# Reading a minibinder interface, variant by variant

The target is an OmpA-like domain-containing protein from Shewanella colwelliana.

Target sequence: MKQLLVVMMSFLLSTPLMAKCPKNINYGDIPFEKNSSYFSGKYTQKLKKLVTETQQGDGYLLLEFPVYKGQTDKKLREYNMWLANRRIDRVKHYLTQSAFSQPIVTRILTASDNDTRSVSLHWCTQTVPQTIMASTADKQSNIDSITSPK

Starting binder sequence: DNILIRIILYIHNDDDGEDDYDIYFIDAKTAEQVLRAVEYILQDIELANDDDDSPRVTSFSVTLLSPDIDPNSPEAVALIASIARRLYNFFFLN

Predicted complex (target, then binder):
Amino acid sequence: MKQLLVVMMSFLLSTPLMAKCPKNINYGDIPFEKNSSYFSGKYTQKLKKLVTETQQGDGYLLLEFPVYKGQTDKKLREYNMWLANRRIDRVKHYLTQSAFSQPIVTRILTASDNDTRSVSLHWCTQTVPQTIMASTADKQSNIDSITSPK
Amino acid sequence: DNILIRIILYIHNDDDGEDDYDIYFIDAKTAEQVLRAVEYILQDIELANDDDDSPRVTSFSVTLLSPDIDPNSPEAVALIASIARRLYNFFFLN
Repeated sequence: MKQLLVVMMSFLLSTPLMAKCPKNINYGDIPFEKNSSYFSGKYTQKLKKLVTETQQGDGYLLLEFPVYKGQTDKKLREYNMWLANRRIDRVKHYLTQSAFSQPIVTRILTASDNDTRSVSLHWCTQTVPQTIMASTADKQSNIDSITSPK
Repeated sequence: DNILIRIILYIHNDDDGEDDYDIYFIDAKTAEQVLRAVEYILQDIELANDDDDSPRVTSFSVTLLSPDIDPNSPEAVALIASIARRLYNFFFLN
């Protein structure tokens, strides 16, 4: 009924918990002041660390932001959603300016009782970053050089 | 040249008119990265299925938001169709 690019089905599946990724590395939160989409510059070190540590990884960055579900005023709910998007966009903008090149997945949690004004940062990977892996990539992966001589 | 995809998962709505949904945005350079991100999202949801108290997805939408990509191009149409088929198979086929 809404979007035409999608099949809309009412079938029920097993009801899983909407949880974080299986290889979750939690980089913590970036808090925002009430009614602001700007975050303190002291959190840029956290983002720089994230970028540095994930540039060689195989995974994606998950950004999560809760929007309080109990709001019955439609205009205020729309404002809160708009503000959530702007807050996430500020974080994405910084990451882009820092040459972050990994996929970014954003999740806005509208079914949450969570009232925290923070963007949560999670790095999700399929593999354990260890020296026991054999690297087969020819795109200047440096994992092989690490596993060589000591 | 970034590919920007929005996925909305609609979660059961009791009669109260309060919509529950989760919104995902995928921001990636290639269609292959987009499809991989979809698999990671679904893997997370599948792992959450170990807990029987999880919310139920009743429908979804997939939208191409990239301002620089023609949404009617064969590549864009194929990408959206691939995402939608994967989501449909995951949530609605046994």

Every structure here, and every verdict on whether a change strengthens, weakens or maintains binding, is computed rather than measured.

## The binder's strands and first helix

Should the binder with Leu9→Glu and Glu18→Asp be considered a gain-of-binding variant? No, its predicted binding is about equal to that of the starting design, which remains the reference, meaning the best design so far. Position 9, in the first strand, makes no lasting target contact with either side chain. Glu18, in the second strand, only grazes the target's Lys69 and Arg77, so little seems to be lost when the shorter Asp falls out of reach.

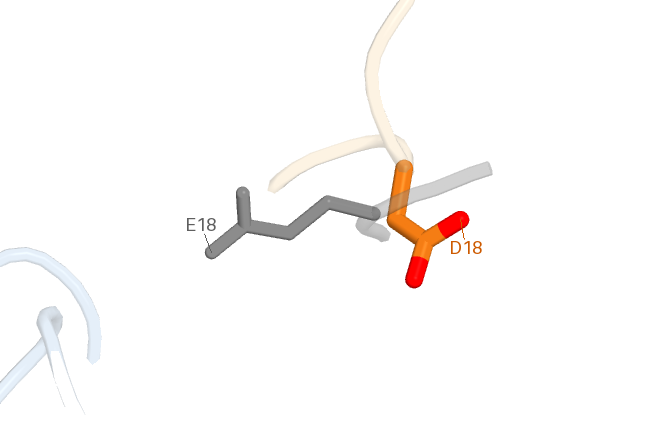
Glu18→Asp, with the old binder laid onto the new pose, the old side chain in gray and the new in orange; target residues, blue in close-ups, are too distant to appear here. Each close-up shows one of several predicted models, with close polar atoms joined by dashes; the discussion ignores those that don't recur across predictions.

True or false: the Ala37→Ile variant binds less tightly than the reference does. False; it is predicted to bind far more tightly. Ala37, in the first helix, just brushes the target's Val105, whereas Ile nestles against the target's Tyr60, Pro103 and Val105. The larger side chain probably fills a hydrophobic patch that a methyl group leaves open. As the binder shifts, its Asp20 gains a salt bridge to target Arg77 and its Asp27 settles against target Ile104, while its Gln33 loses its packing with target Pro103. This variant becomes the reference.

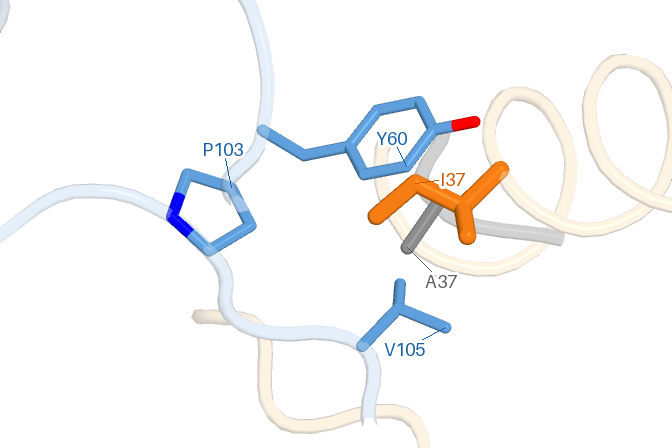
Ala37→Ile beside target residues Tyr60, Pro103 and Val105.

Do Asn13→Arg and Gln43→Glu together compromise binding? Yes, predicted binding falls. Neither residue at position 13 holds a target contact, and Glu43 only skims the target's Pro22. The binder moves and its Asp20 loses the salt bridge to target Arg77. That may contribute, but neither substitution can be singled out.

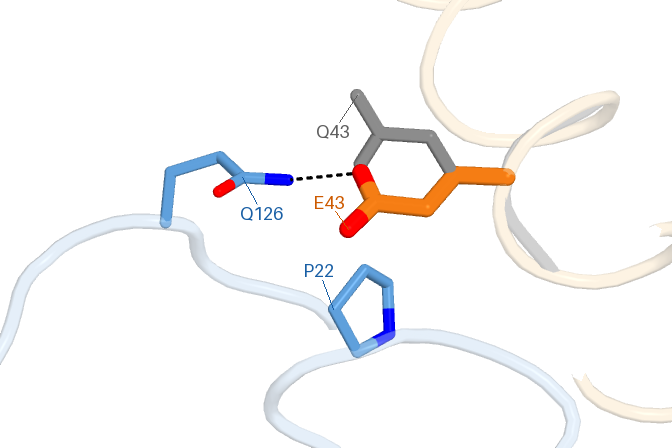
Gln43→Glu near target Pro22 and Gln126, with the old binder laid onto the new pose.

Should Tyr40→Ser count as a gain-of-binding variant? No, it brings a large predicted loss. Tyr40, in the first helix, lies against the target's Tyr60 and Gln126 and hydrogen-bonds to the latter. Ser offers only a hydrogen bond to Tyr60, which by itself seems a poor replacement for the broad surface of a ring.

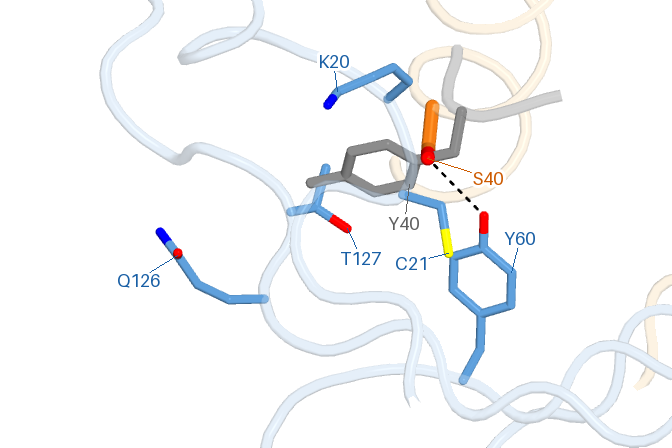
Tyr40→Ser among target residues including Cys21, Tyr60 and Gln126.

## The paired strand and the neighboring helix

True or false: Phe25→Ile loosens the binder's hold on the target. False; modelled binding is much tighter. Both residues make a backbone hydrogen bond with the target's Thr106, part of the pairing between the binder's second strand and a target strand. Phe also leans on Thr106 and Ile does not, so the contacts alone do not explain the gain. Perhaps a smaller aliphatic side chain lets the strands fit together more comfortably. Ile25 joins Ile37 in the reference.

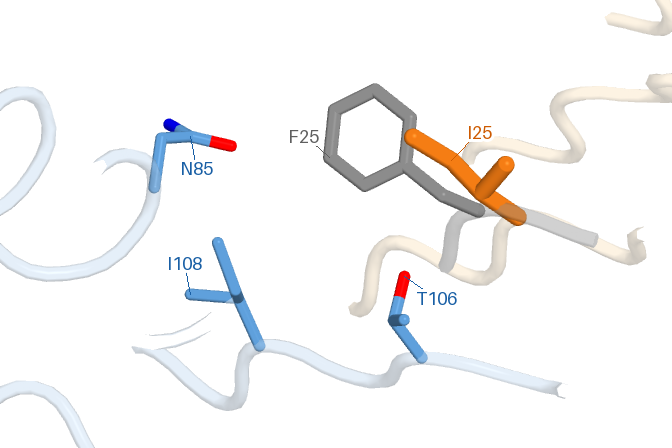
Phe25→Ile with target residues Asn85, Thr106 and Ile108.

Does Asp44→Glu compromise binding relative to the reference? Yes, it is expected to bind more weakly. Asp44, in the first helix, rests against the target's Lys20 and Pro22. Glu keeps only Pro22, and the binder adopts a different pose. Since the charge is unchanged, the extra length is the likelier cause.

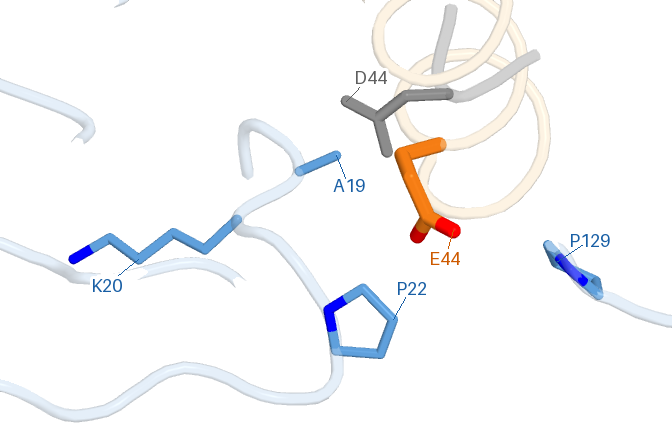
Asp44→Glu near target Ala19, Lys20 and Pro22, with the old binder laid onto the new pose.

Should Asp27→Asn with Gln33→Arg be considered a gain-of-binding variant? No, computed binding drops sharply. Asn27 preserves the backbone hydrogen bond and packing with target Ile104, but gives up Asp's salt bridge and packing with target Lys92. Arg33 gains a salt bridge to target Asp58 and presses on target Pro103, which Gln only grazes. Losing the charge pair with Lys92 is a plausible cause, although the two substitutions are not tested separately.

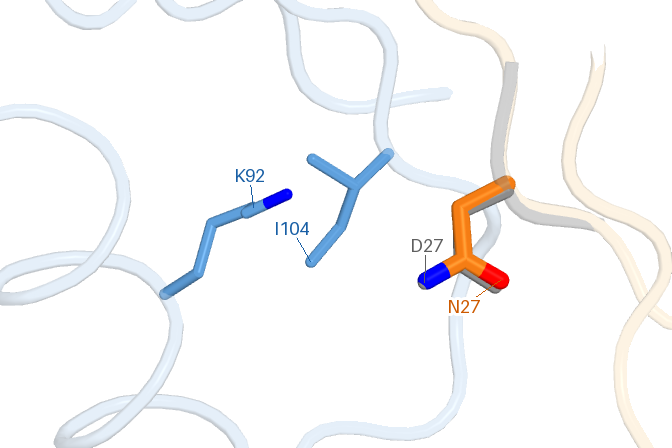
Asp27→Asn with target residues Lys92 and Ile104.

## The first strand and its loop

True or false: the Asn13→Met variant binds less tightly than the reference. True, it is predicted to bind less tightly. Asn13 makes glancing contact with target Lys69, and Met has no lasting partner. Binder Glu18 even gains a salt bridge to target Arg77, so the contacts offer no clear reason for the loss.

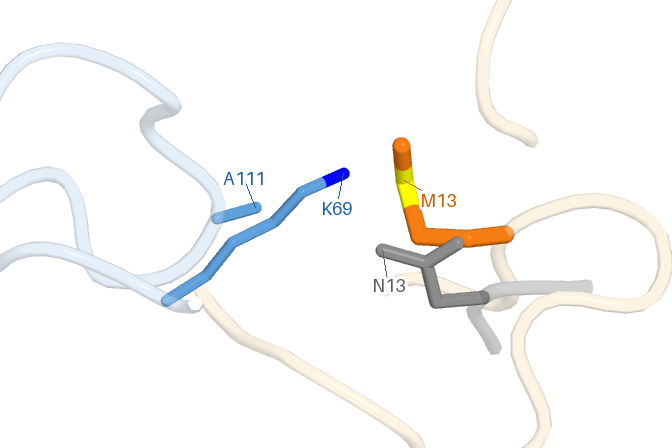
Asn13→Met with target residues Lys69 and Ala111.

Does Asp15→Gly compromise binding? No, in the prediction it matches the reference. This loop position has no stable target contact before or after. Nearby, the binder's Glu18 and Asp19 pick up contacts with target Arg77 without evident benefit, and the reference keeps Asp15.

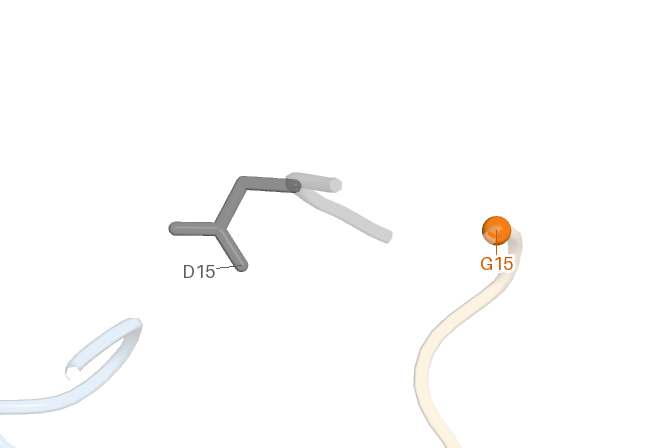
Asp15→Gly, with the old binder laid onto the new pose and no target residue near enough to draw.

## Side chains of the first helix and second strand

Is Tyr40→Val with Ile41→Met a gain-of-binding variant? No, it is predicted to lose binding. Val40 still meets the target's Tyr60 but trades Gln126 for Thr127, while Met41 loses Ile's faint contact with target Val105. The result fits a preference for the ring at position 40, though Met41 may share responsibility.

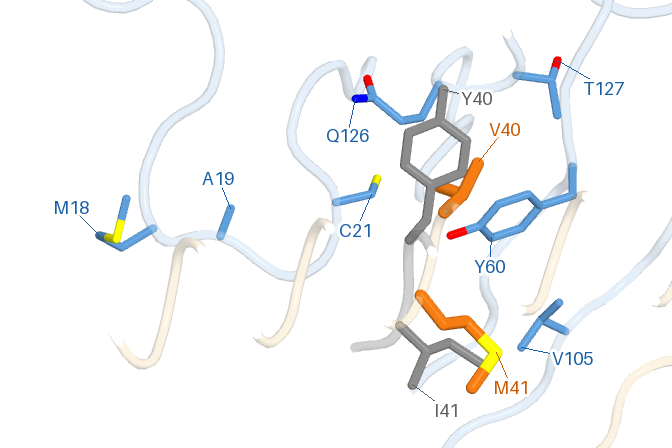
Tyr40→Val and Ile41→Met among target residues including Tyr60, Val105, Gln126 and Thr127.

True or false: combining Asp22→Tyr and Ala28→Phe weakens binding. True, and the modelled loss is large. Asp22 forms a salt bridge with target Arg107. Tyr instead lies against the target's Met18 and Leu109 and hydrogen-bonds to the Met18 backbone. Phe28 keeps Ala's contact with target Pro103 and adds Gln102, while binder Asp27 loses its packing with target Ile104. The missing salt bridge, the added bulk along the paired strand, or both could outweigh the new contacts.

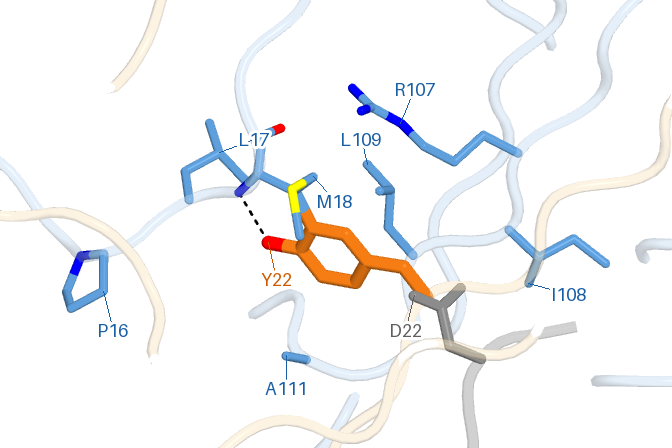
Asp22→Tyr among target residues including Met18, Arg107 and Leu109.

Does Asp44→Tyr compromise binding relative to the reference? Yes, computed binding is weaker. Tyr stays against the target's Lys20, exchanges Pro22 for Cys21 and hydrogen-bonds to the backbone of target Ala19. The accompanying shift brings binder Arg6 near the like charge of target Lys92 and costs binder Asp27 its packing with target Ile104. Taken with the Glu variant, this suggests that a short side chain suits position 44.

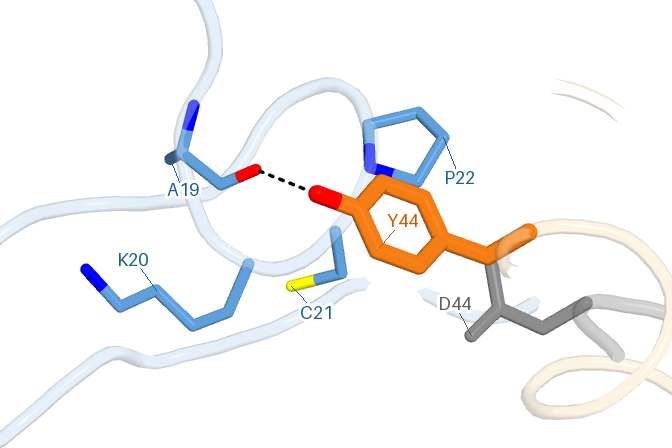
Asp44→Tyr near target Ala19, Lys20, Cys21 and Pro22, with the old binder laid onto the new pose.

Should Asp20→Tyr with Ile25→Leu be considered a gain-of-binding variant? Yes, it is predicted to gain binding. Asp20 has a salt bridge to target Arg77, a hydrogen bond to target Thr110 and contact with target Ala111. Tyr gives up those polar links and spreads across the target's Lys69, Thr110 and Ala111. Leu25 keeps the backbone hydrogen bond to target Thr106. Elsewhere, binder Arg36 gains a salt bridge to target Asp58, and binder Asp27 loses its packing with target Ile104. The ring's broader surface may help, but the credit belongs to the pair, and both enter the reference.

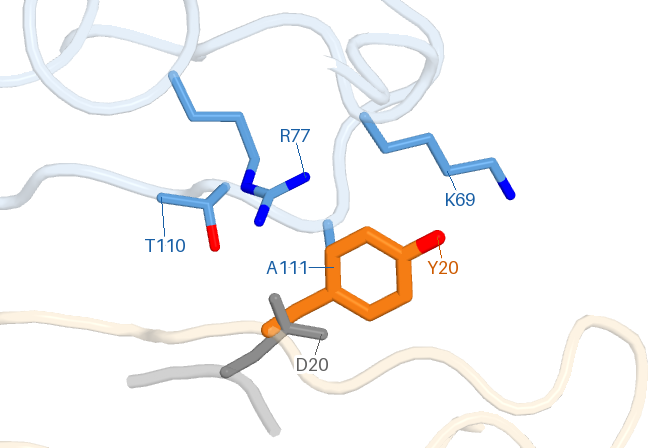
Asp20→Tyr with target residues Lys69, Arg77, Thr110 and Ala111.

## Around the target's Thr106 and Tyr60

Do Leu25→Asp and Tyr40→Asp together compromise binding? Yes, weaker binding is predicted. Asp25 retains the backbone hydrogen bond to target Thr106. In this reference, Tyr40 covers the target's Cys21, Tyr60 and Cys124 and hydrogen-bonds to Gln126, whereas Asp40 touches and hydrogen-bonds to Tyr60 alone. The salt bridge from binder Arg36 to target Asp58 also disappears. Replacing largely nonpolar side chains with charges may be costly at either position.

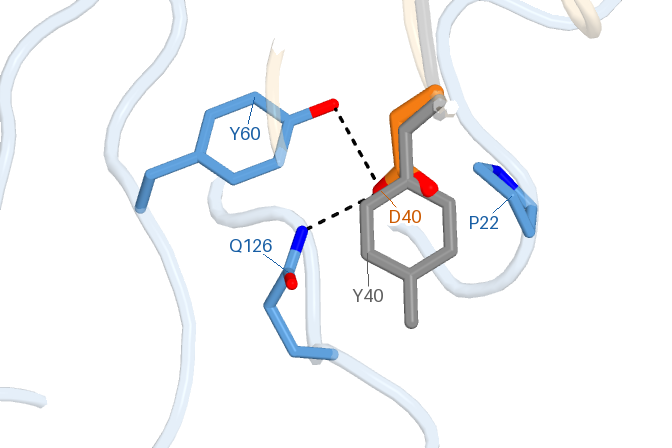
Tyr40→Asp near target Pro22, Tyr60 and Gln126, with the old binder laid onto the new pose.

True or false: Tyr40→Ser, made in the current reference, binds less tightly. True, it is expected to bind far less tightly. Ser touches and hydrogen-bonds to the target's Tyr60 but lets go of Cys21, Cys124 and Gln126. The small side chain apparently cannot span the patch that the ring covers.

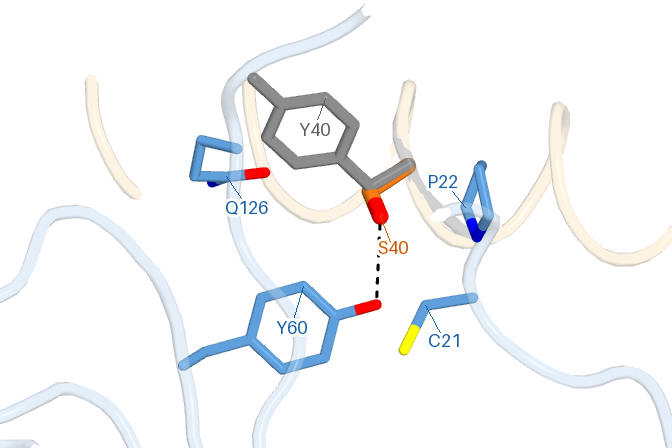
Tyr40→Ser near target Cys21, Pro22, Tyr60 and Gln126, with the old binder laid onto the new pose.

Should Leu25→Val count as a gain-of-binding variant? No, the predicted effect is neutral, and Leu25 stays. The backbone hydrogen bond to target Thr106 persists. Binder Asp44 gains contact with target Lys20, while binder Tyr40 loses target Cys21. Position 25 seems to accept more than one aliphatic shape.

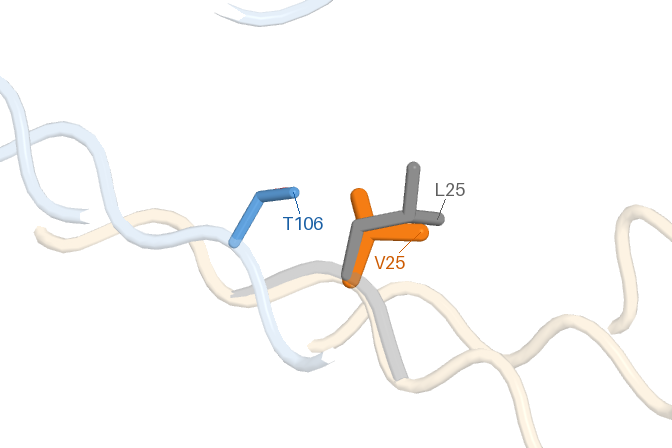
Leu25→Val beside target Thr106, with the old binder laid onto the new pose.

Does Tyr40→Ser combined with Ala84→Arg compromise binding? No, its computed binding roughly matches the reference, which stays unchanged. Ser40 again trades the ring's wider contacts for target Tyr60 alone, and position 84, in the second helix, has no lasting target contact as either Ala or Arg. Because Ser40 by itself fares so poorly in the same reference, Arg84 appears to offset the loss, but the contacts do not show how.

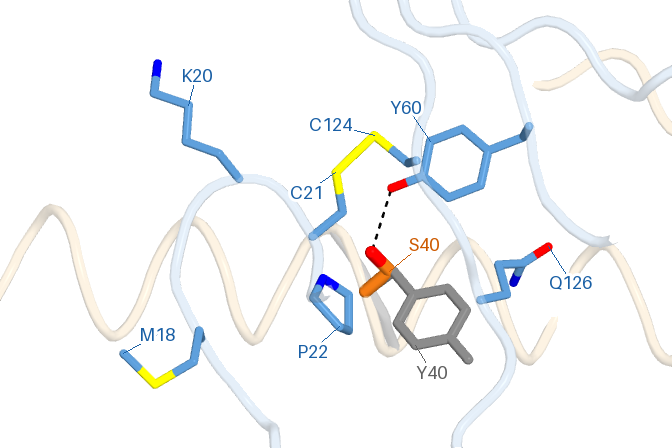
Tyr40→Ser among target residues including Cys21, Tyr60, Cys124 and Gln126.

## The whole interface

The best design of the series carries Asp20→Tyr, Phe25→Leu and Ala37→Ile. It is predicted to bind far better than the starting design, and its interface is modelled with confidence.

Final binder sequence: DNILIRIILYIHNDDDGEDYYDIYLIDAKTAEQVLRIVEYILQDIELANDDDDSPRVTSFSVTLLSPDIDPNSPEAVALIASIARRLYNFFFLN

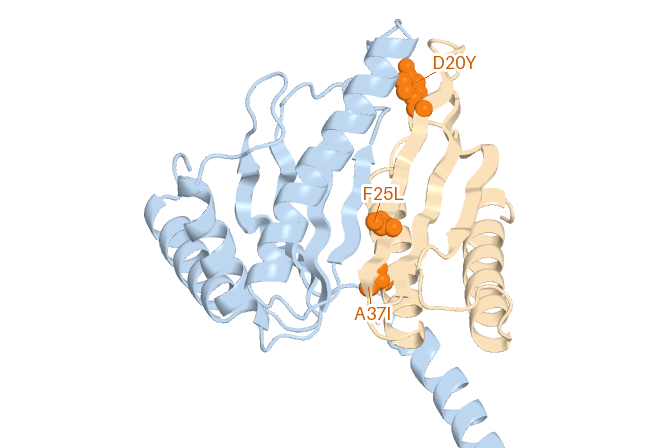
The final complex, with the target in pale blue, the binder in pale orange and the side chains that differ from the start as orange spheres.

What does this target want from a binder? The predictions favor a paired strand in which binder residues 21, 23, 25 and 27 make backbone hydrogen bonds to the target's Thr110, Ile108, Thr106 and Ile104. Along it, they favor an aliphatic residue at position 25, where Ile outdoes Phe and Val matches Leu. Tyr20 is favored too, though only tested together with Leu25. The binder's Asp22 and Tyr24 engage target Arg107, and its Asp27 pairs with target Lys92.

On the first helix, the predictions favor a substantial hydrophobic residue such as Ile37 against the target's Tyr60, Pro103 and Val105, an aromatic Tyr40 across the target's Cys21, Tyr60 and Cys124, and a short Asp44. Binder Arg36 adds a salt bridge to target Asp58.

They disfavor enlarging position 44 and shrinking position 40, with the Ser40 and Arg84 pair an unexplained exception. Variants that replace Asn13 also lose predicted binding, as do the double substitutions that remove the acid at 22 or 27, so those residues are best kept even when a replacement offers new contacts.